# Reading an antibody interface with ribosomal protein S17e

An aspartate in a short loop marks this site on 30S ribosomal protein S17e from Nitrososphaerota, with two lysines on a helix nearby. The binder is an antibody Fv. Every structure and binding outcome here is a computed prediction, with no affinity measurement behind it.

Target: MNRIKRISMQLIGKHSDLFGDDYDKNKEVLDKVAVFRSKQLRNEVAGYITAYMRGQMDSEEEEQGEEAEGAEEIAESVTE

Starting design: VH: EVQLVESGGGLIQPGGSLRLSCAASGLRLGNNFMHWVRQAPGKGLEWVSVLDRDGDTRYADSVKGRFTISRNNSKNTLYLQMNSLRAEDTAIYYCARGTFGALDSWGQGTLVTVSS VL: DIQMTQSPSSVSASVGDRVTITCRASQGVSNFQAWYQQKPGKAPQLLIYASDLLESGVPPRFSGSGSGTDFTLTITSLQPEDFASYYCQQQKGPTGLTFGGGTKVEIK

Here is the predicted structure of the unmutated complex.
Amino acid sequence: MNRIKRISMQLIGKHSDLFGDDYDKNKEVLDKVAVFRSKQLRNEVAGYITAYMRGQMDSEEEEQGEEAEGAEEIAESVTE
Amino acid sequence: EVQLVESGGGLIQPGGSLRLSCAASGLRLGNNFMHWVRQAPGKGLEWVSVLDRDGDTRYADSVKGRFTISRNNSKNTLYLQMNSLRAEDTAIYYCARGTFGALDSWGQGTLVTVSS
Amino acid sequence: DIQMTQSPSSVSASVGDRVTITCRASQGVSNFQAWYQQKPGKAPQLLIYASDLLESGVPPRFSGSGSGTDFTLTITSLQPEDFASYYCQQQKGPTGLTFGGGTKVEIK
């Protein structure tokens, strides 16, 4: 668990735009960006990354930074 | 299934402003890298802007300082505010989702014509 | 800044032909390079990601290859539905993108 989480978060931090919410695609991306001791470890990392990316989509709560992030449009941002 | 629908295109005079919208379903904008890409009539694709998951933005040099990408997470809608429009900004504007180093979902596009 | 040179700009071909399109970056780039197909009046569609991985639903007659500065899209047996424009795409900076100039594949 801690090893899988550590490896997964390091890879996400380095390659944030290369992973997504598809397990099979994440496995193939992992084969291109990292070398794993075993296929089992790669699969566990892929599973963690996939769950993480889906959990980022799991927020039923609106982010507090939902107001126009990177935007200057006052009318389109949530007025806090 | 991911769907992206652009709107807000039209005819505008040089120097004018226009705001494009991209309504998303099947994904949450706050969890995704979102891009604008444009295509002048009869020409190739030109990347315009990205808004990443953390709200950081990047722009093509040709639009920097004039265009602003933003989103409203409550409405699940991406925006492109275009100011100081020029004739060379005439194009079909697409919104797209970036993942796996590519743009895997595209809208149908909305036409912006900048002409006197 | 990375410049992408895509060639040829157009090709006339017949059904069944093998078509090869190349994309060259002005400096070494990541292997996270993509190819898109665009039919007239339609949005582009992803064909290949990560230089050689097929997007879901893409026929196996399409293949991508290459690394470093040189990337290739190959269609091994051209079909009537493959007459379209094709674009390569590369990463530009941390999250930006750049496209090649495009290749129009036309019926001979």

Numbering is sequential along each chain, with binder residues marked VH or VL. Each mutant is compared with the parent sequence, the best design so far.

## VH T57H, R97M and F100I

Q: VH T57 has no steady contact, and VH R97 forms a salt bridge with target D21. VH F100 shares a backbone hydrogen bond with target D17 and lies against F19, G20, D22, K25, N26 and V29. Would predicted binding be better or worse after these mutations?

A: Far worse. No reliable complex emerges. Losing the salt bridge or the broad ring could be responsible, but neither is tested alone.

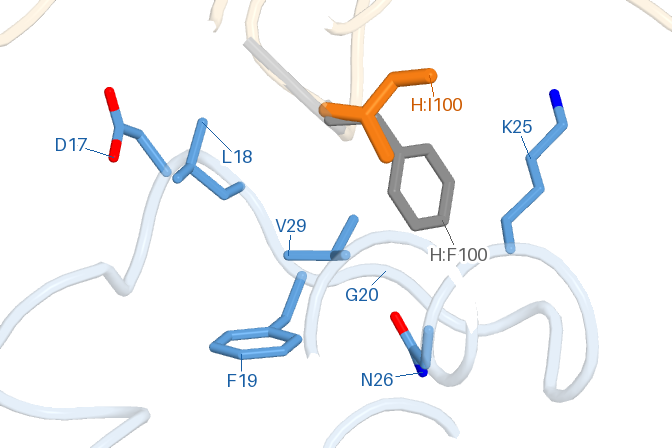
VH F100I near target F19, K25 and V29, with the old side chain gray, the new orange and the target blue. Here and below, any dashes link polar atoms that lie close in one sampled model; the text counts only contacts that most of the models share.

## VH N31S, VH F100L and VL Q91D

Q: VH N31 has no steady contact, VH F100 spans the target's loop and helix, and VL Q91 hydrogen-bonds to target D17. Do these mutations improve the modelled fit?

A: No, predicted binding worsens greatly, and the binder cannot be placed with confidence. Removing the ring and setting an acid beside target D17 are both plausible causes.

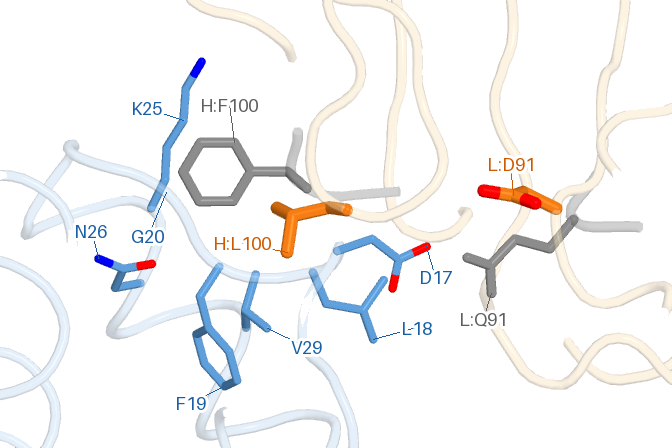
VH F100L and VL Q91D, laid onto the parent's pose, near target D17, F19 and K25.

## VL S56G

Q: VL S56 grazes target K25. Is glycine a predicted upgrade?

A: No, more of a sidegrade, so the parent sequence stays. The binder shifts and the contact disappears, suggesting it contributes little.

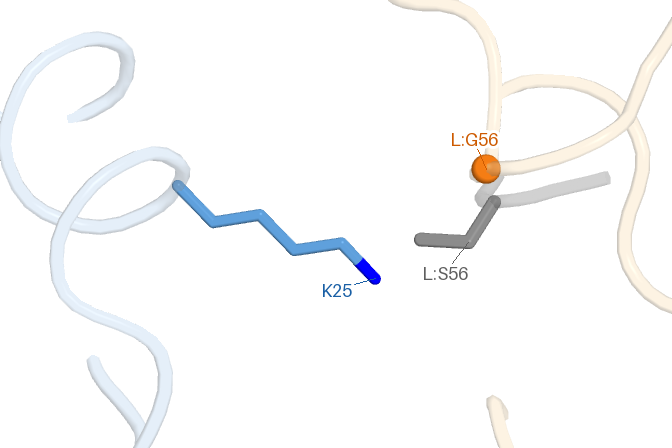
VL S56G beside target K25.

## VH F33L

Q: VH F33 rests against target S16 and D17. Would leucine be expected to bind better or worse?

A: Neither, it should be similar, and it is not kept. In an adjusted pose, leucine retains only the contact with target D17, so the ring appears dispensable.

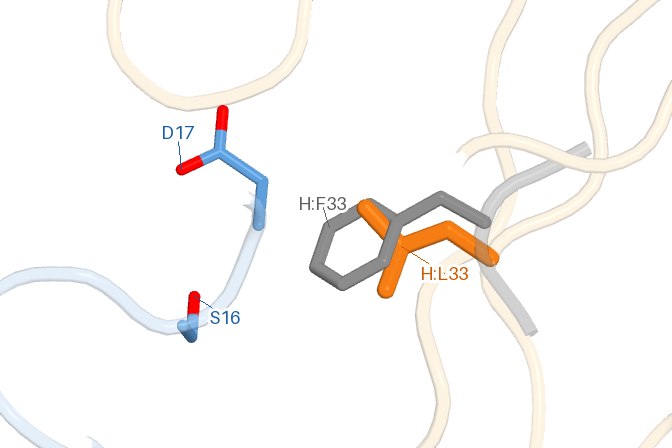
VH F33L beside target S16 and D17.

## VH R53S, VH G101L and VL P94H

Q: VH R53 hydrogen-bonds to the backbone of target S16 and touches M53. VH G101 shares a backbone hydrogen bond with target D17, which VL P94 brushes. Do these mutations improve predicted complementarity?

A: No, modelled binding is far worse, with no dependable pose. Serine probably lacks arginine's reach and leucine may crowd the target loop, though the effects cannot be separated.

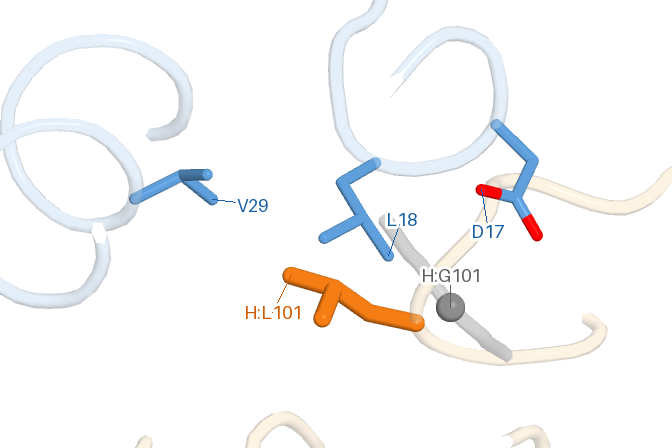
VH G101L, laid onto the parent's pose, near target D17, L18 and V29.

## VH R28Y, VL S56N and VL T95I

Q: VH R28 has no steady contact, while VL S56 and T95 lightly touch target K25 and D17, respectively. Is this mutant a predicted upgrade?

A: No, a large downgrade, leaving the binding mode uncertain. Such faint starting contacts do not explain the result.

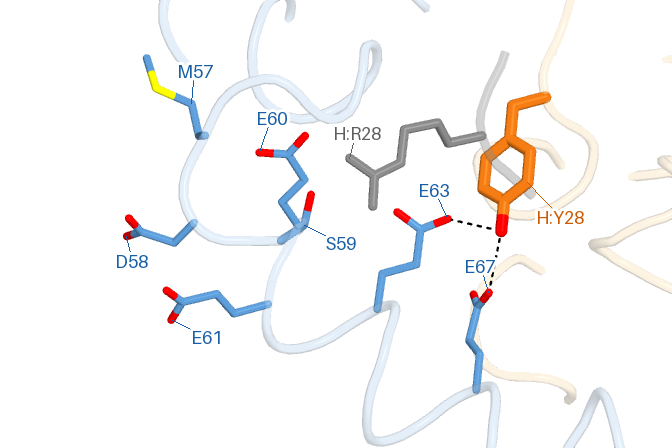
VH R28Y near target D58, E60, E61 and E63.

## VH R28Y, VH F100L and VL Y49H

Q: VH R28 lacks a steady partner, VH F100 spans the target's loop and helix, and framework residue VL Y49 leans on target K25. Would predicted binding be better or worse?

A: Much worse, without a trustworthy complex. Both large rings against target K25 are replaced, which may matter, but no single mutation can be blamed.

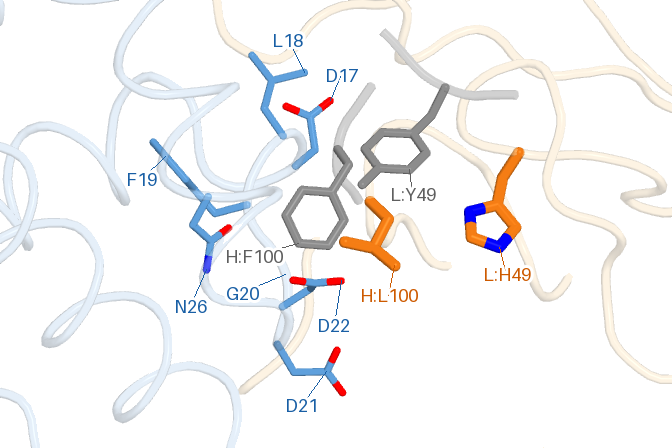
VH F100L and VL Y49H near target F19, D22 and N26.

## VH F33Q, VL F32V and VL S56D

Q: VH F33 contacts target S16 and D17, VL F32 covers target L18, V29, K32 and V33, and VL S56 skims target K25. Does this combination improve the fit?

A: No, predicted binding worsens. The binder moves, VH Q33 loses steady contact, VL V32 reaches only target D17 and L18, and VL D56 approaches the like-charged target D22. Hydrogen bonds from VH R53, T99 and F100 to the target loop's backbone also vanish. Lost contacts and repulsion may both contribute.

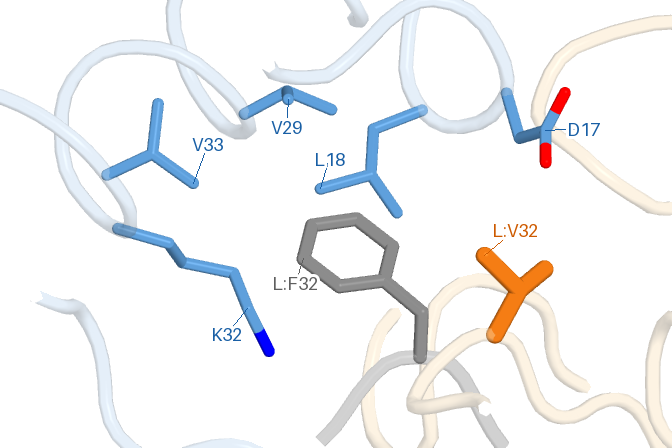
VL F32V near target D17, L18, V29, K32 and V33.

## VH N31R

Q: VH N31, in CDR-H1, makes no steady contact. Is arginine a predicted upgrade?

A: Yes, an upgrade, and this mutant becomes the parent sequence. The binder repositions and arginine lies against target G55. Its length probably extends the interface, and its charge may suit the acidic stretch beyond, although no salt bridge appears.

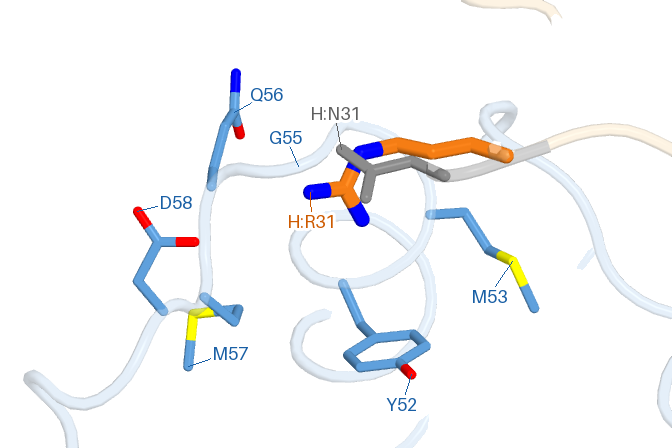
VH N31R near target M53, G55 and D58.

## VL Q91D

Q: VL Q91 hydrogen-bonds to target D17. Would aspartate, alongside VH R31, be expected to bind better or worse?

A: Far worse, with no convincing pose. Glutamine can donate a hydrogen bond to a carboxylate, whereas aspartate likely repels it. This mutation alone might therefore account for the earlier loss in the triple mutant containing it.

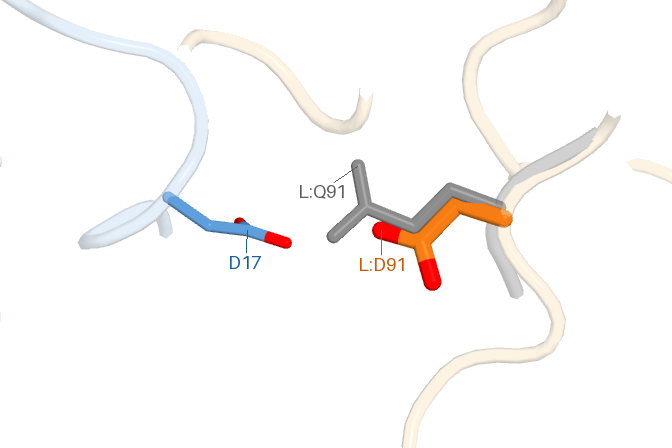
VL Q91D, laid onto the parent's pose, beside target D17.

## VH F33I, VH F100Y and VL S51W

Q: VH F33 touches target S16 and D17, VH F100 spans the target's loop and helix, and VL S51 has no steady contact. Do these mutations improve complementarity?

A: Yes, predicted binding improves, and all three join VH R31 in the parent sequence. In the shifted complex, VH I33 touches target D17 and VL W51 lies against target K32. VH Y100 keeps the backbone bond to target D17 and contacts with F19, G20 and K25, adding hydrogen bonds to the backbones of D21 and D22. The hydroxyl and indole could both help, but neither is isolated.

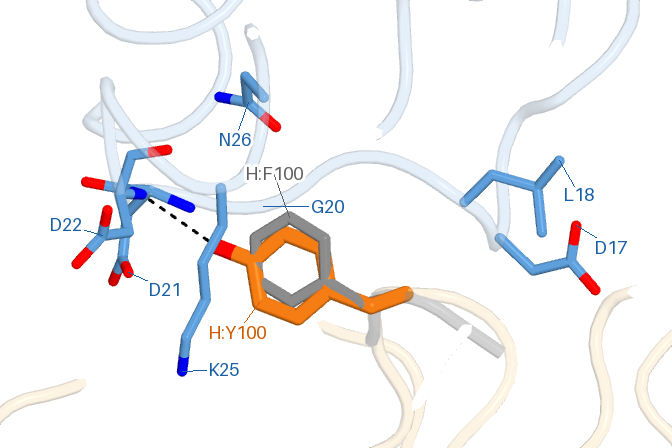
VH F100Y near target G20, D21, D22 and K25.

## VH G30S

Q: VH G30 has no steady target contact. Is serine a predicted upgrade?

A: No, a sidegrade that is not kept. Serine finds no partner either, which probably explains the similar result.

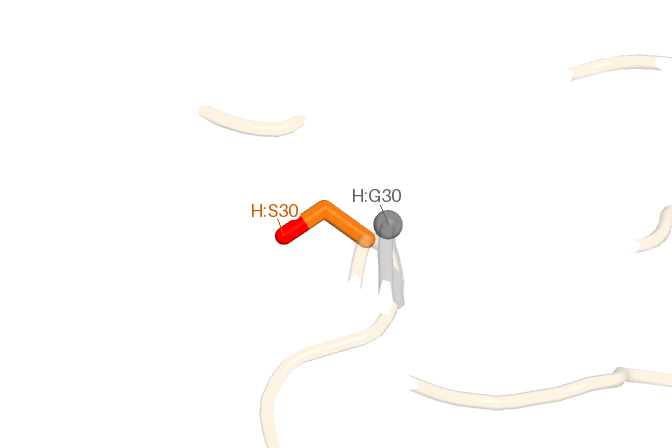
VH G30S, with no target residue close enough to draw.

## VL Y49I

Q: VL Y49 lies against target K25. Would predicted binding be better or worse with isoleucine?

A: Worse, apparently. The binder shifts and isoleucine only brushes the lysine. Tyrosine's broad ring probably supports that long side chain better, which also fits the earlier mutant carrying the smaller histidine.

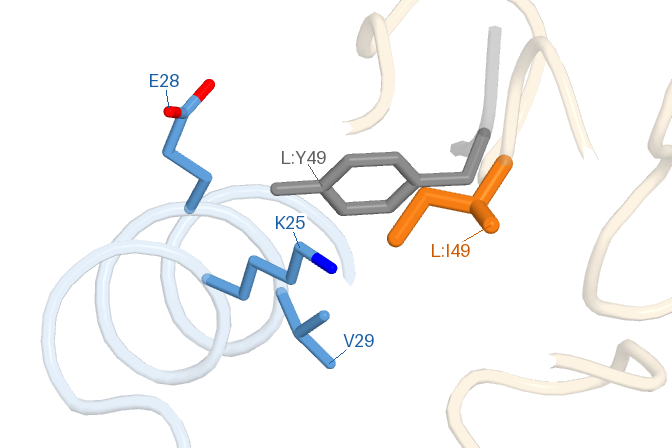
VL Y49I near target K25, E28 and V29.

## VL G28R

Q: VL G28, in CDR-L1, has no steady partner. Does arginine improve the fit?

A: No, predicted binding is about unchanged, and the parent sequence stays. The binder moves and arginine forms a salt bridge with target E80. That residue ends an acidic, probably flexible tail, so the pairing may be worth little.

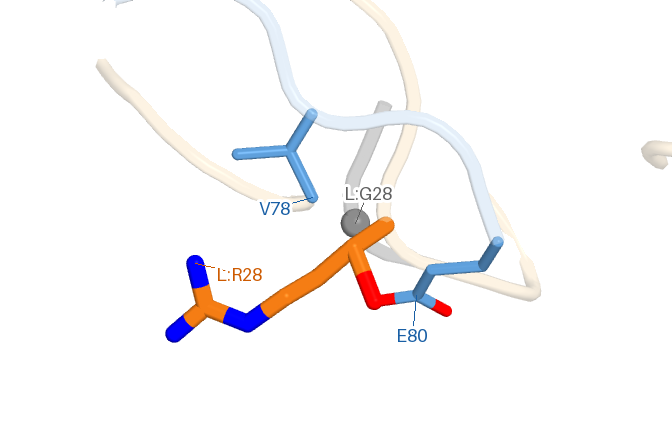
VL G28R near target V78 and E80.

## VH T99S

Q: VH T99 hydrogen-bonds to the backbone of target F19. Is serine a predicted upgrade?

A: No, another sidegrade, so threonine stays. The binder resettles, with serine just skimming target D17, F19 and G20. The lost hydrogen bond seems expendable.

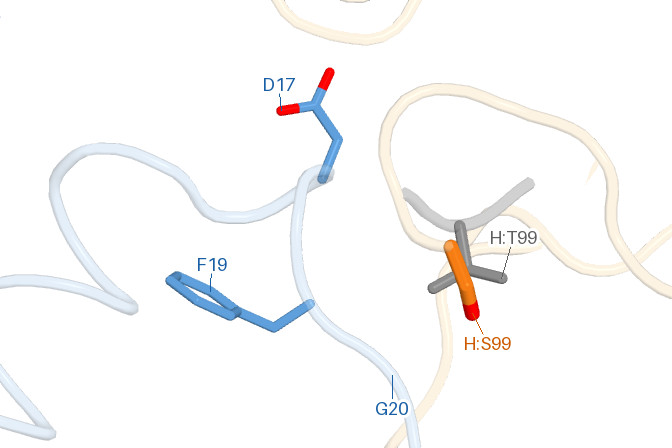
VH T99S near target D17, F19 and G20.

## VL G28K, L53Q and S56D

Q: VL G28 has no steady contact, VL L53 rests on target E28 and K32, and VL S56 grazes target K25. Would predicted binding be better or worse after these mutations?

A: Worse. In an altered pose, VL K28 brushes target E76, VL Q53 keeps leucine's partners, and VL D56 again nears target D22. Repulsion would fit both mutants carrying this aspartate, though it is never tested alone.

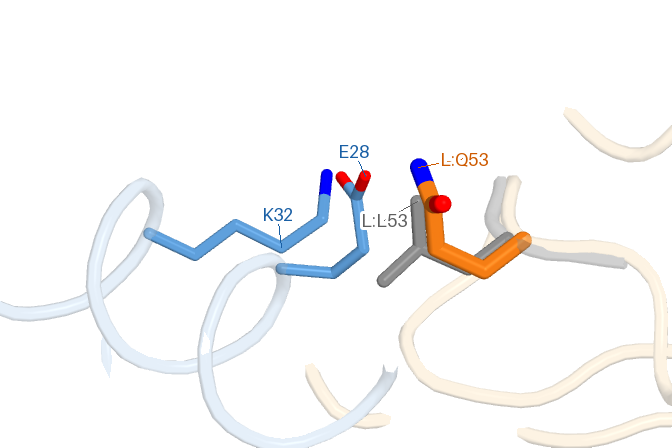
VL L53Q beside target E28 and K32.

## VL F32R

Q: VL F32 covers target L18, V29, K32 and V33. Does arginine improve complementarity?

A: No, predicted binding is similar, and phenylalanine stays. The binder shifts, and arginine touches target D17 and L18, forming a salt bridge with D17. This may offset the lost helix contacts, as the earlier valine could not.

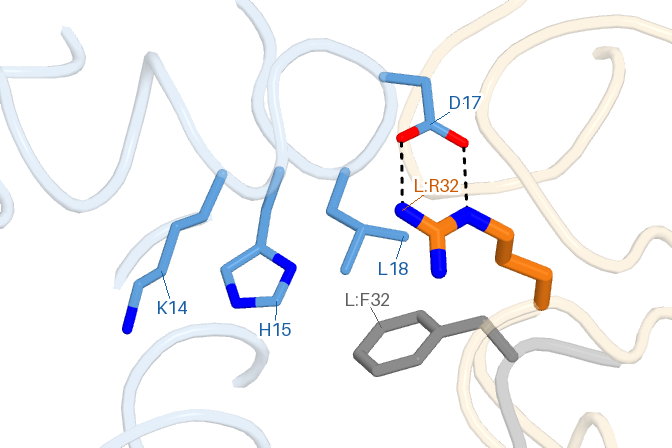
VL F32R, with the old binder laid onto the new pose, near target D17 and L18.

## What the target wants

The best design carries VH N31R, F33I and F100Y with VL S51W. It is predicted to bind far better than the start, with moderate confidence in the modelled interface.

Final design: VH: EVQLVESGGGLIQPGGSLRLSCAASGLRLGRNIMHWVRQAPGKGLEWVSVLDRDGDTRYADSVKGRFTISRNNSKNTLYLQMNSLRAEDTAIYYCARGTYGALDSWGQGTLVTVSS VL: DIQMTQSPSSVSASVGDRVTITCRASQGVSNFQAWYQQKPGKAPQLLIYAWDLLESGVPPRFSGSGSGTDFTLTITSLQPEDFASYYCQQQKGPTGLTFGGGTKVEIK

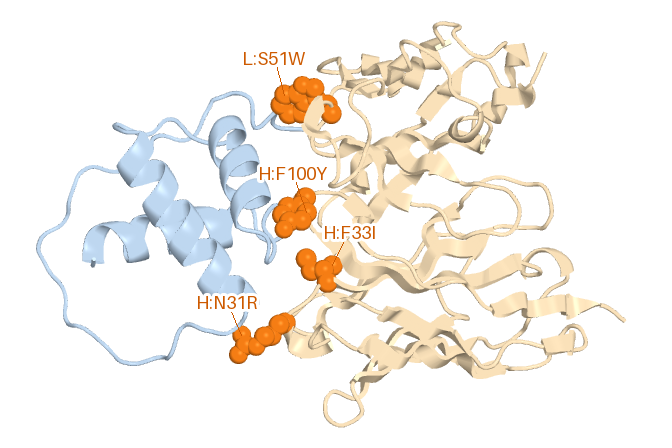
The final complex, with the target pale blue, the binder pale orange and the mutated side chains as orange spheres.

At the target loop, the predictions favor a hydrogen-bond donor at VL 91 for target D17 and an aromatic at VH 100, tyrosine in the best design. VH G101 and R53 bond to the loop's backbone, and VH R97 pairs with target D21, though none is tested alone. VH 33 accepts a smaller hydrophobic side chain, and a long arginine at VH 31 reaches target G55.

Along the helix, the favored design surrounds the lysines with rings and acids: VL Y49 and E55 for target K25, and VL F32, W51 and D52 for target K32. VL 32 also tolerates arginine.

The predictions argue against aspartate at VL 91 and isoleucine at VL 49. Less certainly, they disfavor aliphatic residues at VH 100 and an acid at VL 56. A salt bridge from VL 28 to the target's tail brings no clear predicted gain.